# Antibody swaps against a Bacillota carrier domain-containing protein

Target, a carrier domain-containing protein from Bacillota: MNIKKYEVYKMMANILNVEINQISKINYDDDFANYGMTSILAIKLVVMLEEKYNFEFHDSDLLFDKFNTFNKLFALLESY

Starting antibody Fv, with heavy chain (HC) and light chain (LC) each numbered sequentially: VH: QVQLQQSGPGLVKPSGTLSLTCAVSGASIYDSFLWSWVRQSPGRGLEWIGGIIDSDNTDYSPSLKSRVTMSVDQPKNQFSLHLTSVTAADTAVYYCARLGKSLSYWGQGTLVTVSS VL: DIQLTQSPSSLSVSVGDRVTITCRASQAISNVIAWYQQKPGKAPKLLLYAVSKLQSGVPSRFSGSGSGTDFTLTISSLQPEDFATYYCQHISSGIFFGGGTKVEIK

Predicted starting complex, target first:
């Protein structure tokens, strides 16, 4: 699928209630939990991504530790 | 198939601690889902209590956070709820559940009554 | 804080009726809304998530719609097994449920 990083940054900014430039500065190997992401909020991200890109994650990929950094998240999305 | 089986006492004295355990089959407790507890009372409906991934990763409802702890027992593939300083207001049916995109897998429910 | 108000709190209906249940948020919310069915003595059962997406194994007579503050669950033709209580749910800083709607036989 064709992922635009800026759109994912907008989703993250909305979920974490922060300005998008704070998201764009996150190191791609930093755990999102360090920026306020919780397992509950991660579900919002999953649903927003599925809606935006019109796909469904496999249940085995819904584990937060599989997408809790940008490197992991973008790699996972590329596999779809 | 993922199945959740609850155990624990159905009667707790006021000011005591409510303790329940949920045994997981068909999945590993180390899967990074949020292993959750929800309760239901006649007057207040459904209320999410919180959930646990592991000892370092918990999410507790703000209204109950000061009285709630949860734990995982990896060898037994189980997770547990502890709610301290209980009152009659904590009388409810307690459910364990696994949180994926939503609460798709639920335990059978345990009625816990807080009474002298 | 965002509150969910379900209406009506109860319905008396007949088999074959079209049933509509509403869930109203006190402020606009994202489309992370789920609907659950619960029968007496049983755990809740997921029907729909993300407003309108049908959970596997749920009959197509169940549908969901809405956005912003107003969300609905519709049963197009009520079946005997559909007499139950229905709950909406949203996700924010935690998981929050509506007060429920009891659908009972007329």
């Amino acid at each position: 699928m064709n992922i635009k990083k800026y759109e994912v940054y907008k989703m993250m900014a909305n979920i974490l209630n922060v300005e998008i430039n704070q998201i764009s500065k996150i190191n791609y190997d930093d755990d999102f939990a360090n920026y306020g992401m919780t397992s509950i909020l991660a579900i919002k991200l999953v649903v927003m991504l599925e809606e935006k890109y019109n796909f469904e994650f496999h249940d085995s990929d819904l584990l937060f530790d599989k997408f809790n950094t940008f490197n992991k998240l973008f790699a996972l999305l590329e596999s779809y | 198939q993922v199945q959740l089986q609850q155990s624990g006492p159905g009667l707790v004295k006021p000011s005591g601690t409510l303790s329940l355990t949920c045994a997981v089959s068909g999945a590993s407790i180390y899967d990074s889902f949020l292993w959750s507890w929800v309760r239901q009372s006649p007057g207040r409906g459904l209320e999410w209590i919180g959930g646990i991934i592991d000892s370092d990763n918990t999410d507790y409802s703000p209204s109950l956070k000061s009285r709630v702890t949860m734990s995982v027992d990896q060898p037994k593939n189980q997770f547990s709820l502890h709610l301290t300083s209980v009152t009659a207001a904590d009388t409810a049916v307690y459910y364990c559940a696994r949180l994926g995109k939503s609460l798709s897998y639920w335990g059978q429910g345990t009625l816990v009554t807080v009474s002298s | 804080d965002i509150q969910l108000t379900q209406s009506p709190s109860s319905l008396s209906v007949s088999v074959g009726d079209r049933v509509t249940i509403t869930c109203r948020a006190s402020q606009a919310i994202s489309n992370v809304i789920a609907w659950y069915q619960q029968k007496p003595g049983k755990a809740p059962k997921l029907l729909l998530y993300a407003v309108s997406k049908l959970q596997s194994g749920v009959p197509s007579r169940f549908s969901g719609s809405g956005s912003g503050t107003d969300f609905t669950l519709t049963i197009s033709s009520l079946q005997p097994e559909d007499f139950a209580t229905y709950y909406c749910q949203h996700i924010s800083s935690g998981i929050f449920f509506g007060g429920g709607t009891k659908v009972e036989i007329k």

All structures and binding effects here come from computational prediction rather than laboratory testing.

## Design 1: LC I91E

In the starting design, our current lead, LC Ile91 of CDR-L3 rests against target Ile40, Ile43 and Lys44. How does I91E affect predicted binding strength?

Result: It falls sharply, and no reliable pose emerges. Burying a charge against two isoleucines probably costs more than nearby Lys44 can repay.

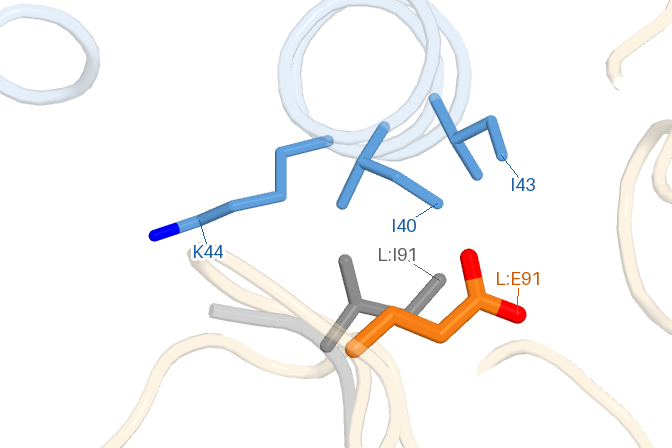
LC I91E overlaid on the lead's pose near Ile40, Ile43 and Lys44, with old side chains gray, new ones orange and target residues blue. Dashes in these pictures mark polar contacts in a single prediction; only those that persist from model to model count as bonds in the text.

## Design 2: HC F33S and LC N31Y/Y49A

HC Phe33 touches target Leu62 and Leu63, LC Asn31 grazes Val47 and Glu51, and LC Tyr49 hydrogen-bonds to Glu56. Is this variant predicted to retain, exceed or fall short of the current lead's binding?

Result: It roughly retains it. HC Ser33 and LC Ala49 make no lasting contacts, while LC Tyr31 meets target Glu51. Either the lost contacts matter little or the new one offsets them.

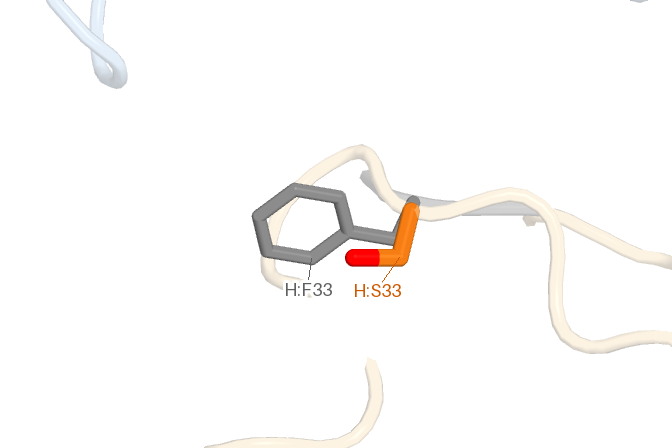
HC F33S, with the old binder overlaid on the new pose and no target residue near enough to draw.

## Design 3: HC L99I and LC Y49P/I91Y

HC Leu99 touches target Ile43, LC Tyr49 bonds to Glu56, and LC Ile91 meets Ile40, Ile43 and Lys44. Do these swaps weaken the modelled interaction?

Result: No, it is essentially unaffected. HC Ile99 keeps target Ile43, LC Tyr91 covers both isoleucines, and HC Ser32 gains hydrogen bonds to the Phe64 backbone. LC Pro49 only brushes target Val47. Preserving the hydrophobic cover may explain the tolerance.

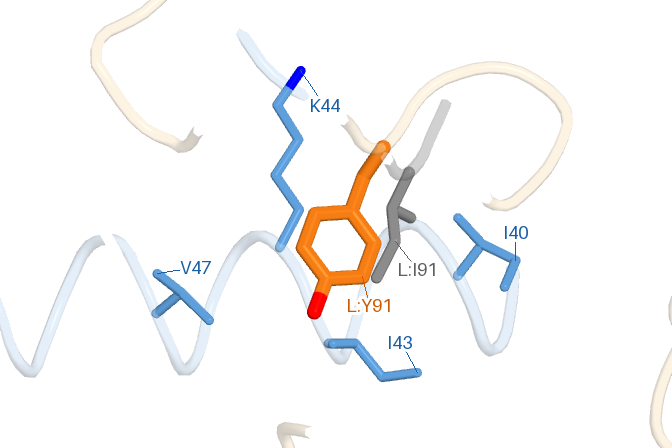
LC I91Y with target Ile40, Ile43, Lys44 and Val47.

## Design 4: HC K101L and LC A50F/G94L

HC Lys101 of CDR-H3 forms a salt bridge with target Glu50 and touches Val46 and Leu62. LC Ala50 and Gly94 skim target Val47 and Ile40, respectively. Can you tell whether these swaps damage the predicted interface?

Result: Yes, binding likely suffers badly, and the antibody finds no dependable pose. The lost salt bridge and crowding at two formerly small residues are both plausible causes.

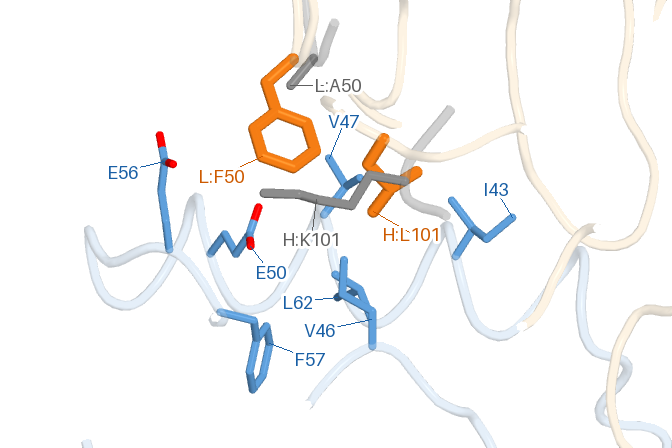
HC K101L and LC A50F overlaid on the lead's pose near target Val47, Glu50 and Leu62.

## Design 5: HC D31Q

HC Asp31 of CDR-H1 just reaches target Leu63. With D31Q, would the binder be expected to hold on more firmly?

Result: No, about as firmly as before. Glutamine likewise only grazes target Leu63, so charge at this peripheral position seems unimportant.

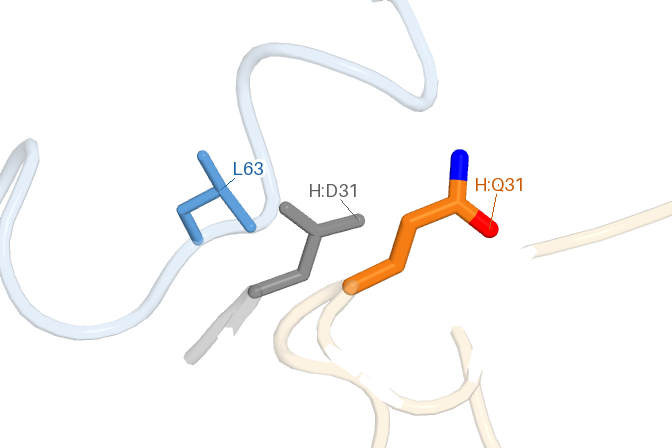
HC D31Q beside target Leu63.

## Design 6: LC I91D

LC Ile91 still lies against target Ile40, Ile43 and Lys44. In your opinion, does I91D push predicted affinity up or down?

Result: Far down, with no trustworthy pose. Both acids fail where tyrosine is tolerated, suggesting that this spot needs a nonpolar surface more than one particular shape.

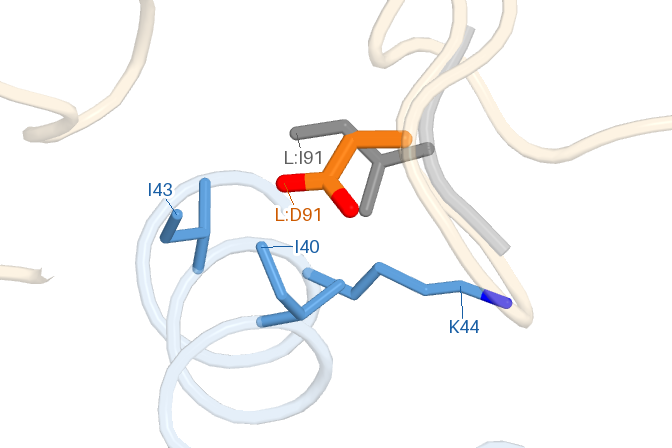
LC I91D overlaid on the lead's pose near target Ile40, Ile43 and Lys44.

## Design 7: HC L34Q

HC Leu34 of CDR-H1 sits against target Ser39 and Ile40. Identify the impact of L34Q on predicted binding strength.

Result: It increases, and this design becomes the current lead. HC Gln34 hydrogen-bonds to target Ser39, which HC Ile53 now also touches. The amide probably suits the serine better than leucine's purely nonpolar side chain does.

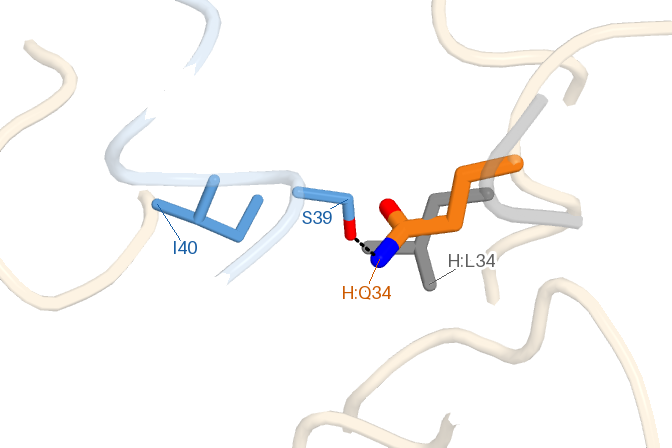
HC L34Q with target Ser39 and Ile40.

## Design 8: LC S92D

LC Ser92 of CDR-L3 lightly brushes target Ile40, Leu41 and Lys44. Determine whether S92D retains, exceeds or falls short of the current lead's predicted binding.

Result: It exceeds it and is carried forward. LC Asp92 forms a salt bridge with target Lys44. Unlike an acid at LC position 91, it can presumably reach the lysine without being buried against the isoleucines.

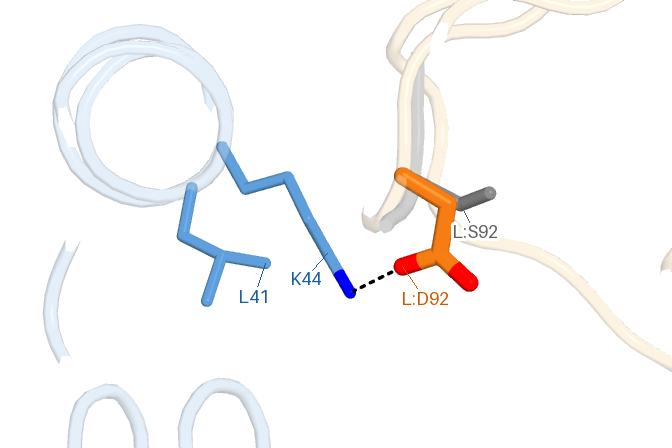
LC S92D with target Leu41 and Lys44.

## Design 9: LC Y49K/K53Y

In the current lead, framework LC Tyr49 only grazes target Glu56, while LC Lys53 of CDR-L2 forms salt bridges with Glu50 and Glu56. Does Y49K/K53Y weaken the predicted interaction?

Result: Yes, it weakens it. LC Lys49 and HC Lys101 both pair with target Glu56, but LC Tyr53 merely skims Glu51 and Asn54. The relocated charge may be a poor substitute in this pose, though neither swap is tested alone.

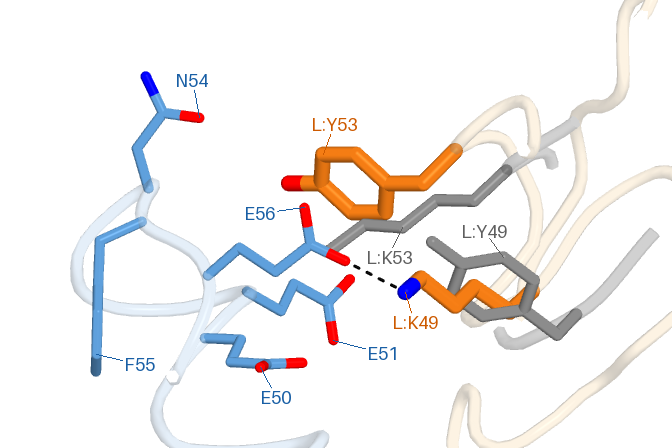
LC Y49K/K53Y with target Glu50, Glu51, Asn54, Phe55 and Glu56.

## Design 10: HC F33K and LC Y49S/I91E

HC Phe33 contacts target Ile43, Leu62 and Leu63, LC Tyr49 brushes Glu56, and LC Ile91 covers Ile40 and Ile43. Would you say these swaps damage the modelled interface?

Result: Yes, binding likely suffers severely, with no credible pose. LC I91E has that effect alone in the starting design, so it may suffice here, leaving the other swaps hard to judge.

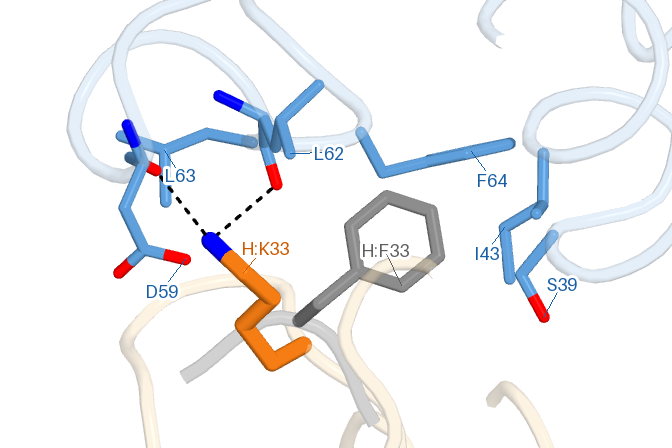
HC F33K with target residues including Ile43, Leu62 and Leu63.

## Design 11: HC F33P/D56G/K101R

HC Phe33 touches target Ile43, Leu62 and Leu63, and HC Asp56 has no stable partner. HC Lys101 contacts target Val46 and pairs with Glu50. With these swaps, is the binder predicted to grip more firmly?

Result: Yes, more firmly, making this the current lead. HC Arg101 bridges target Glu50 and Asp59, hydrogen-bonds to the Phe57 backbone and touches Leu62. HC Pro33 keeps target Leu62, HC Gly56 stays out of contact, and HC Asp59 gains a bond to the target Ile40 backbone. Arginine's broad charged group plausibly suits the paired acids, but the swaps share the credit.

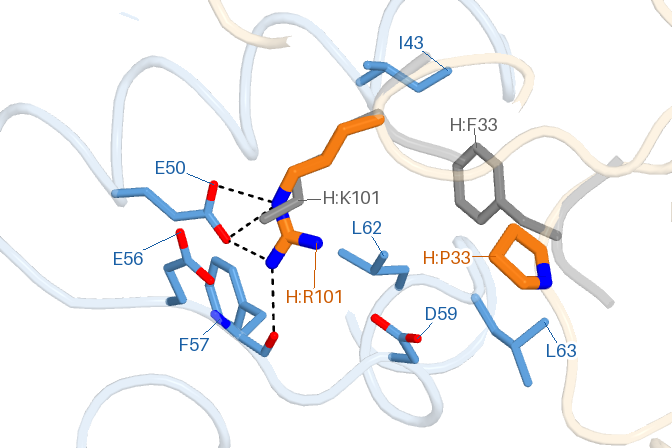
HC F33P/K101R with target residues including Glu50, Phe57, Asp59 and Leu62.

## Design 12: HC G100W

HC Gly100 of CDR-H3 makes only glancing contact with target Ile43 and Leu62. Do you think G100W moves predicted affinity up or down?

Result: Down. Tryptophan hydrogen-bonds to target Asp59 and leans on Leu62, but HC Pro33 loses Leu62 and LC Ile91 loses Ile40 and Ile43. The bulky ring seems to win its contacts by displacing more valuable ones.

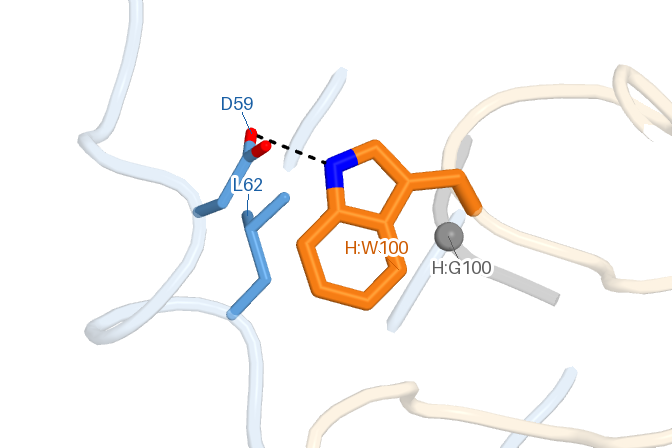
HC G100W with target Asp59 and Leu62.

## Design 13: HC G100E and LC Y49E

HC Gly100 skims target Ile43 and Leu62, and LC Tyr49 skims Glu56. What do these swaps do to predicted binding strength?

Result: It is largely unaffected. HC Glu100 sits near the like-charged target Asp59, and LC Glu49 has no consistent partner. The contacts do not explain why that repulsion is tolerated.

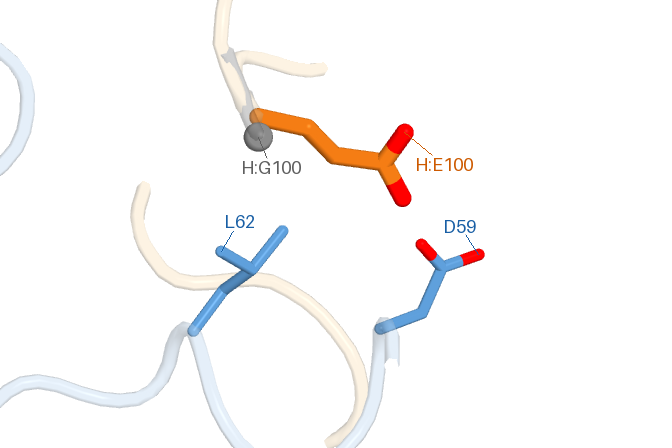
HC G100E with target Asp59 and Leu62.

## Design 14: HC Q34Y and LC G94A

In the current lead, HC Gln34 rests against target Ile40, which LC Gly94 just brushes. Does this variant match, exceed or fall short of the lead's computed binding?

Result: It exceeds it, and both swaps stay. HC Tyr34 spans target Ser39, Ile40 and Ile43, while LC Ala94 still only grazes Ile40. The LC gains contacts with target Met48 and Glu51, although a few others lapse. Tyrosine's polar-tipped ring may fit this mixed surface better, but its effect is not isolated.

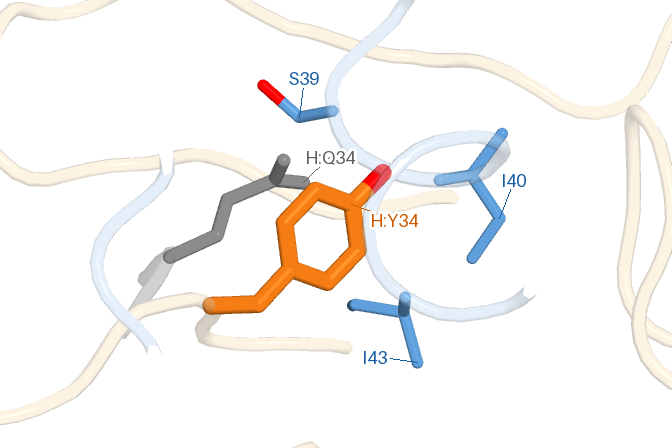
HC Q34Y with target Ser39, Ile40 and Ile43.

## Design 15: HC Y30S/Y34Q

HC Tyr30 grazes target Leu63, and HC Tyr34 covers Ser39, Ile40 and Ile43. Is Y30S/Y34Q expected to weaken the interaction?

Result: Yes, it weakens it. HC Gln34 bonds to target Ser39 and touches Ile40 but misses Ile43, and HC Arg98 loses its salt bridge to target Asp59. With HC Ser30 still grazing target Leu63, the missing ring at position 34 is the likelier cause.

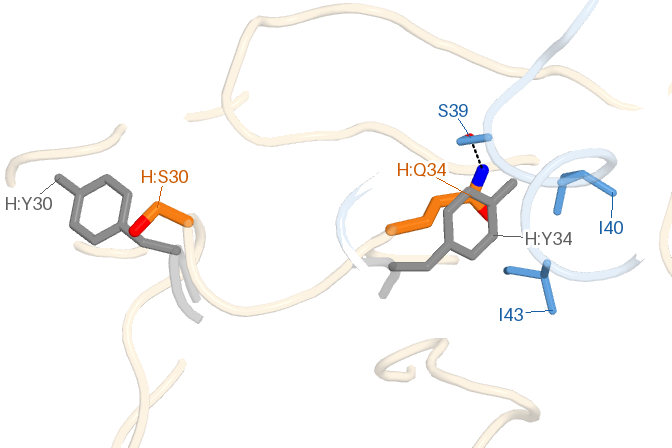
HC Y30S/Y34Q with target Ser39, Ile40 and Ile43.

## Design 16: LC N31K/K53M

LC Asn31 hydrogen-bonds to target Glu51, and LC Lys53 now bonds to Asn54. Can you say whether N31K/K53M harms the predicted interface?

Result: No, binding likely holds. LC Lys31 forms a salt bridge with target Glu51, LC Met53 touches Asn54, and HC Arg101 adds a bridge to Glu56. Gains and losses may cancel, and LC Lys53 no longer has the salt bridges at stake in design 9.

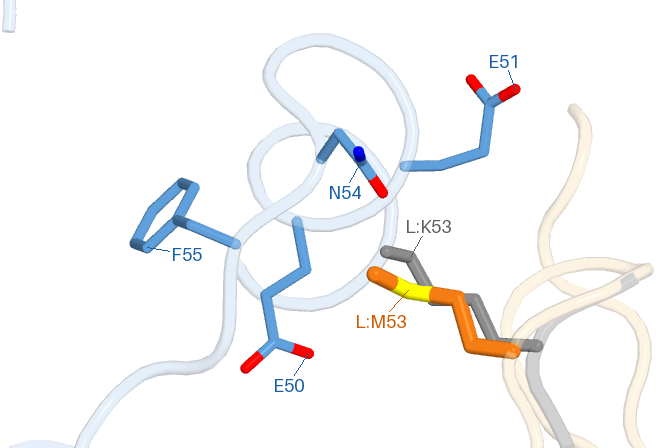
LC K53M with target Glu50, Glu51, Asn54 and Phe55.

## Design 17: HC Y30S and LC S30D/S93Y

HC Tyr30 skims target Leu63, LC Ser30 of CDR-L1 touches Met48, and LC Ser93 brushes Ile40 and Leu41. Would these swaps give a firmer predicted hold?

Result: Yes, and all three are kept. LC Asp30 retains target Met48, hydrogen-bonds to Asn14 and forms a salt bridge with Lys44. HC Ser30 and LC Tyr93 remain marginal contacts, so the aspartate is the most plausible contributor, though it is never tested alone.

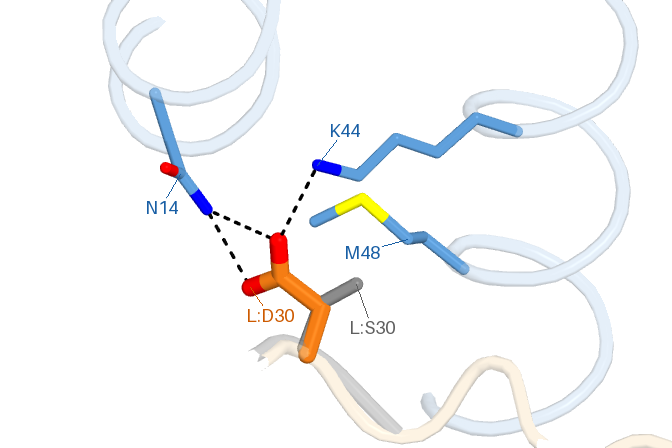
LC S30D with target Asn14, Lys44 and Met48.

## What this target wants

Design 17 is the overall best, with a confidently modelled interface and far stronger predicted binding than the start. It carries HC Y30S/F33P/L34Y/D56G/K101R and LC S30D/S92D/S93Y/G94A.

Final sequence: VH: QVQLQQSGPGLVKPSGTLSLTCAVSGASISDSPYWSWVRQSPGRGLEWIGGIIDSGNTDYSPSLKSRVTMSVDQPKNQFSLHLTSVTAADTAVYYCARLGRSLSYWGQGTLVTVSS VL: DIQLTQSPSSLSVSVGDRVTITCRASQAIDNVIAWYQQKPGKAPKLLLYAVSKLQSGVPSRFSGSGSGTDFTLTISSLQPEDFATYYCQHIDYAIFFGGGTKVEIK

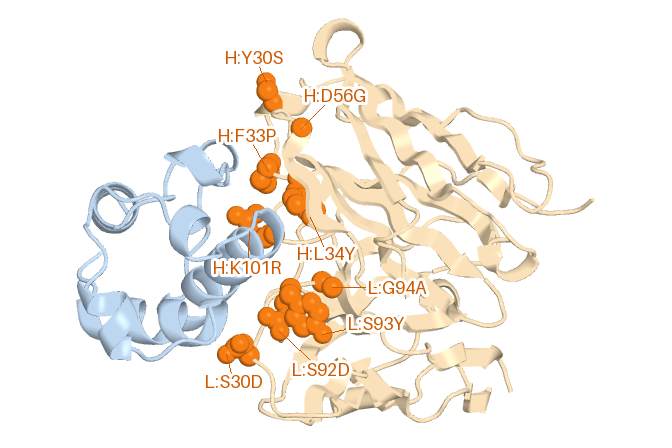
The final complex, with the target pale blue, the binder pale orange and side chains that differ from the start as orange spheres.

The predictions favor uncharged, largely hydrophobic cover for the target's helical Ile40 and Ile43, supplied by LC Ile91 and Ile95 and by HC Leu99 and Tyr34. At HC position 34, tyrosine appears preferable to glutamine, and glutamine to leucine. Target Leu62 and Leu63 seem content with the compact HC Pro33.

Around this patch, the predictions favor complementary charges: LC Asp30 and Asp92 for target Lys44, HC Arg101 for target Glu50 and Asp59, and HC Arg98 for that same aspartate. LC Asn31, Tyr49 and Lys53 add hydrogen bonds to target Glu51, Glu56 and Asn54, but these look more replaceable.

The predictions disfavor acids at LC position 91 above all, and also tryptophan at HC position 100. Combined swaps that remove the charge at HC position 101 while enlarging LC positions 50 and 94, or that move the LC lysine from 53 to 49, also fare poorly. New contacts appear to help most when the hydrophobic center stays covered.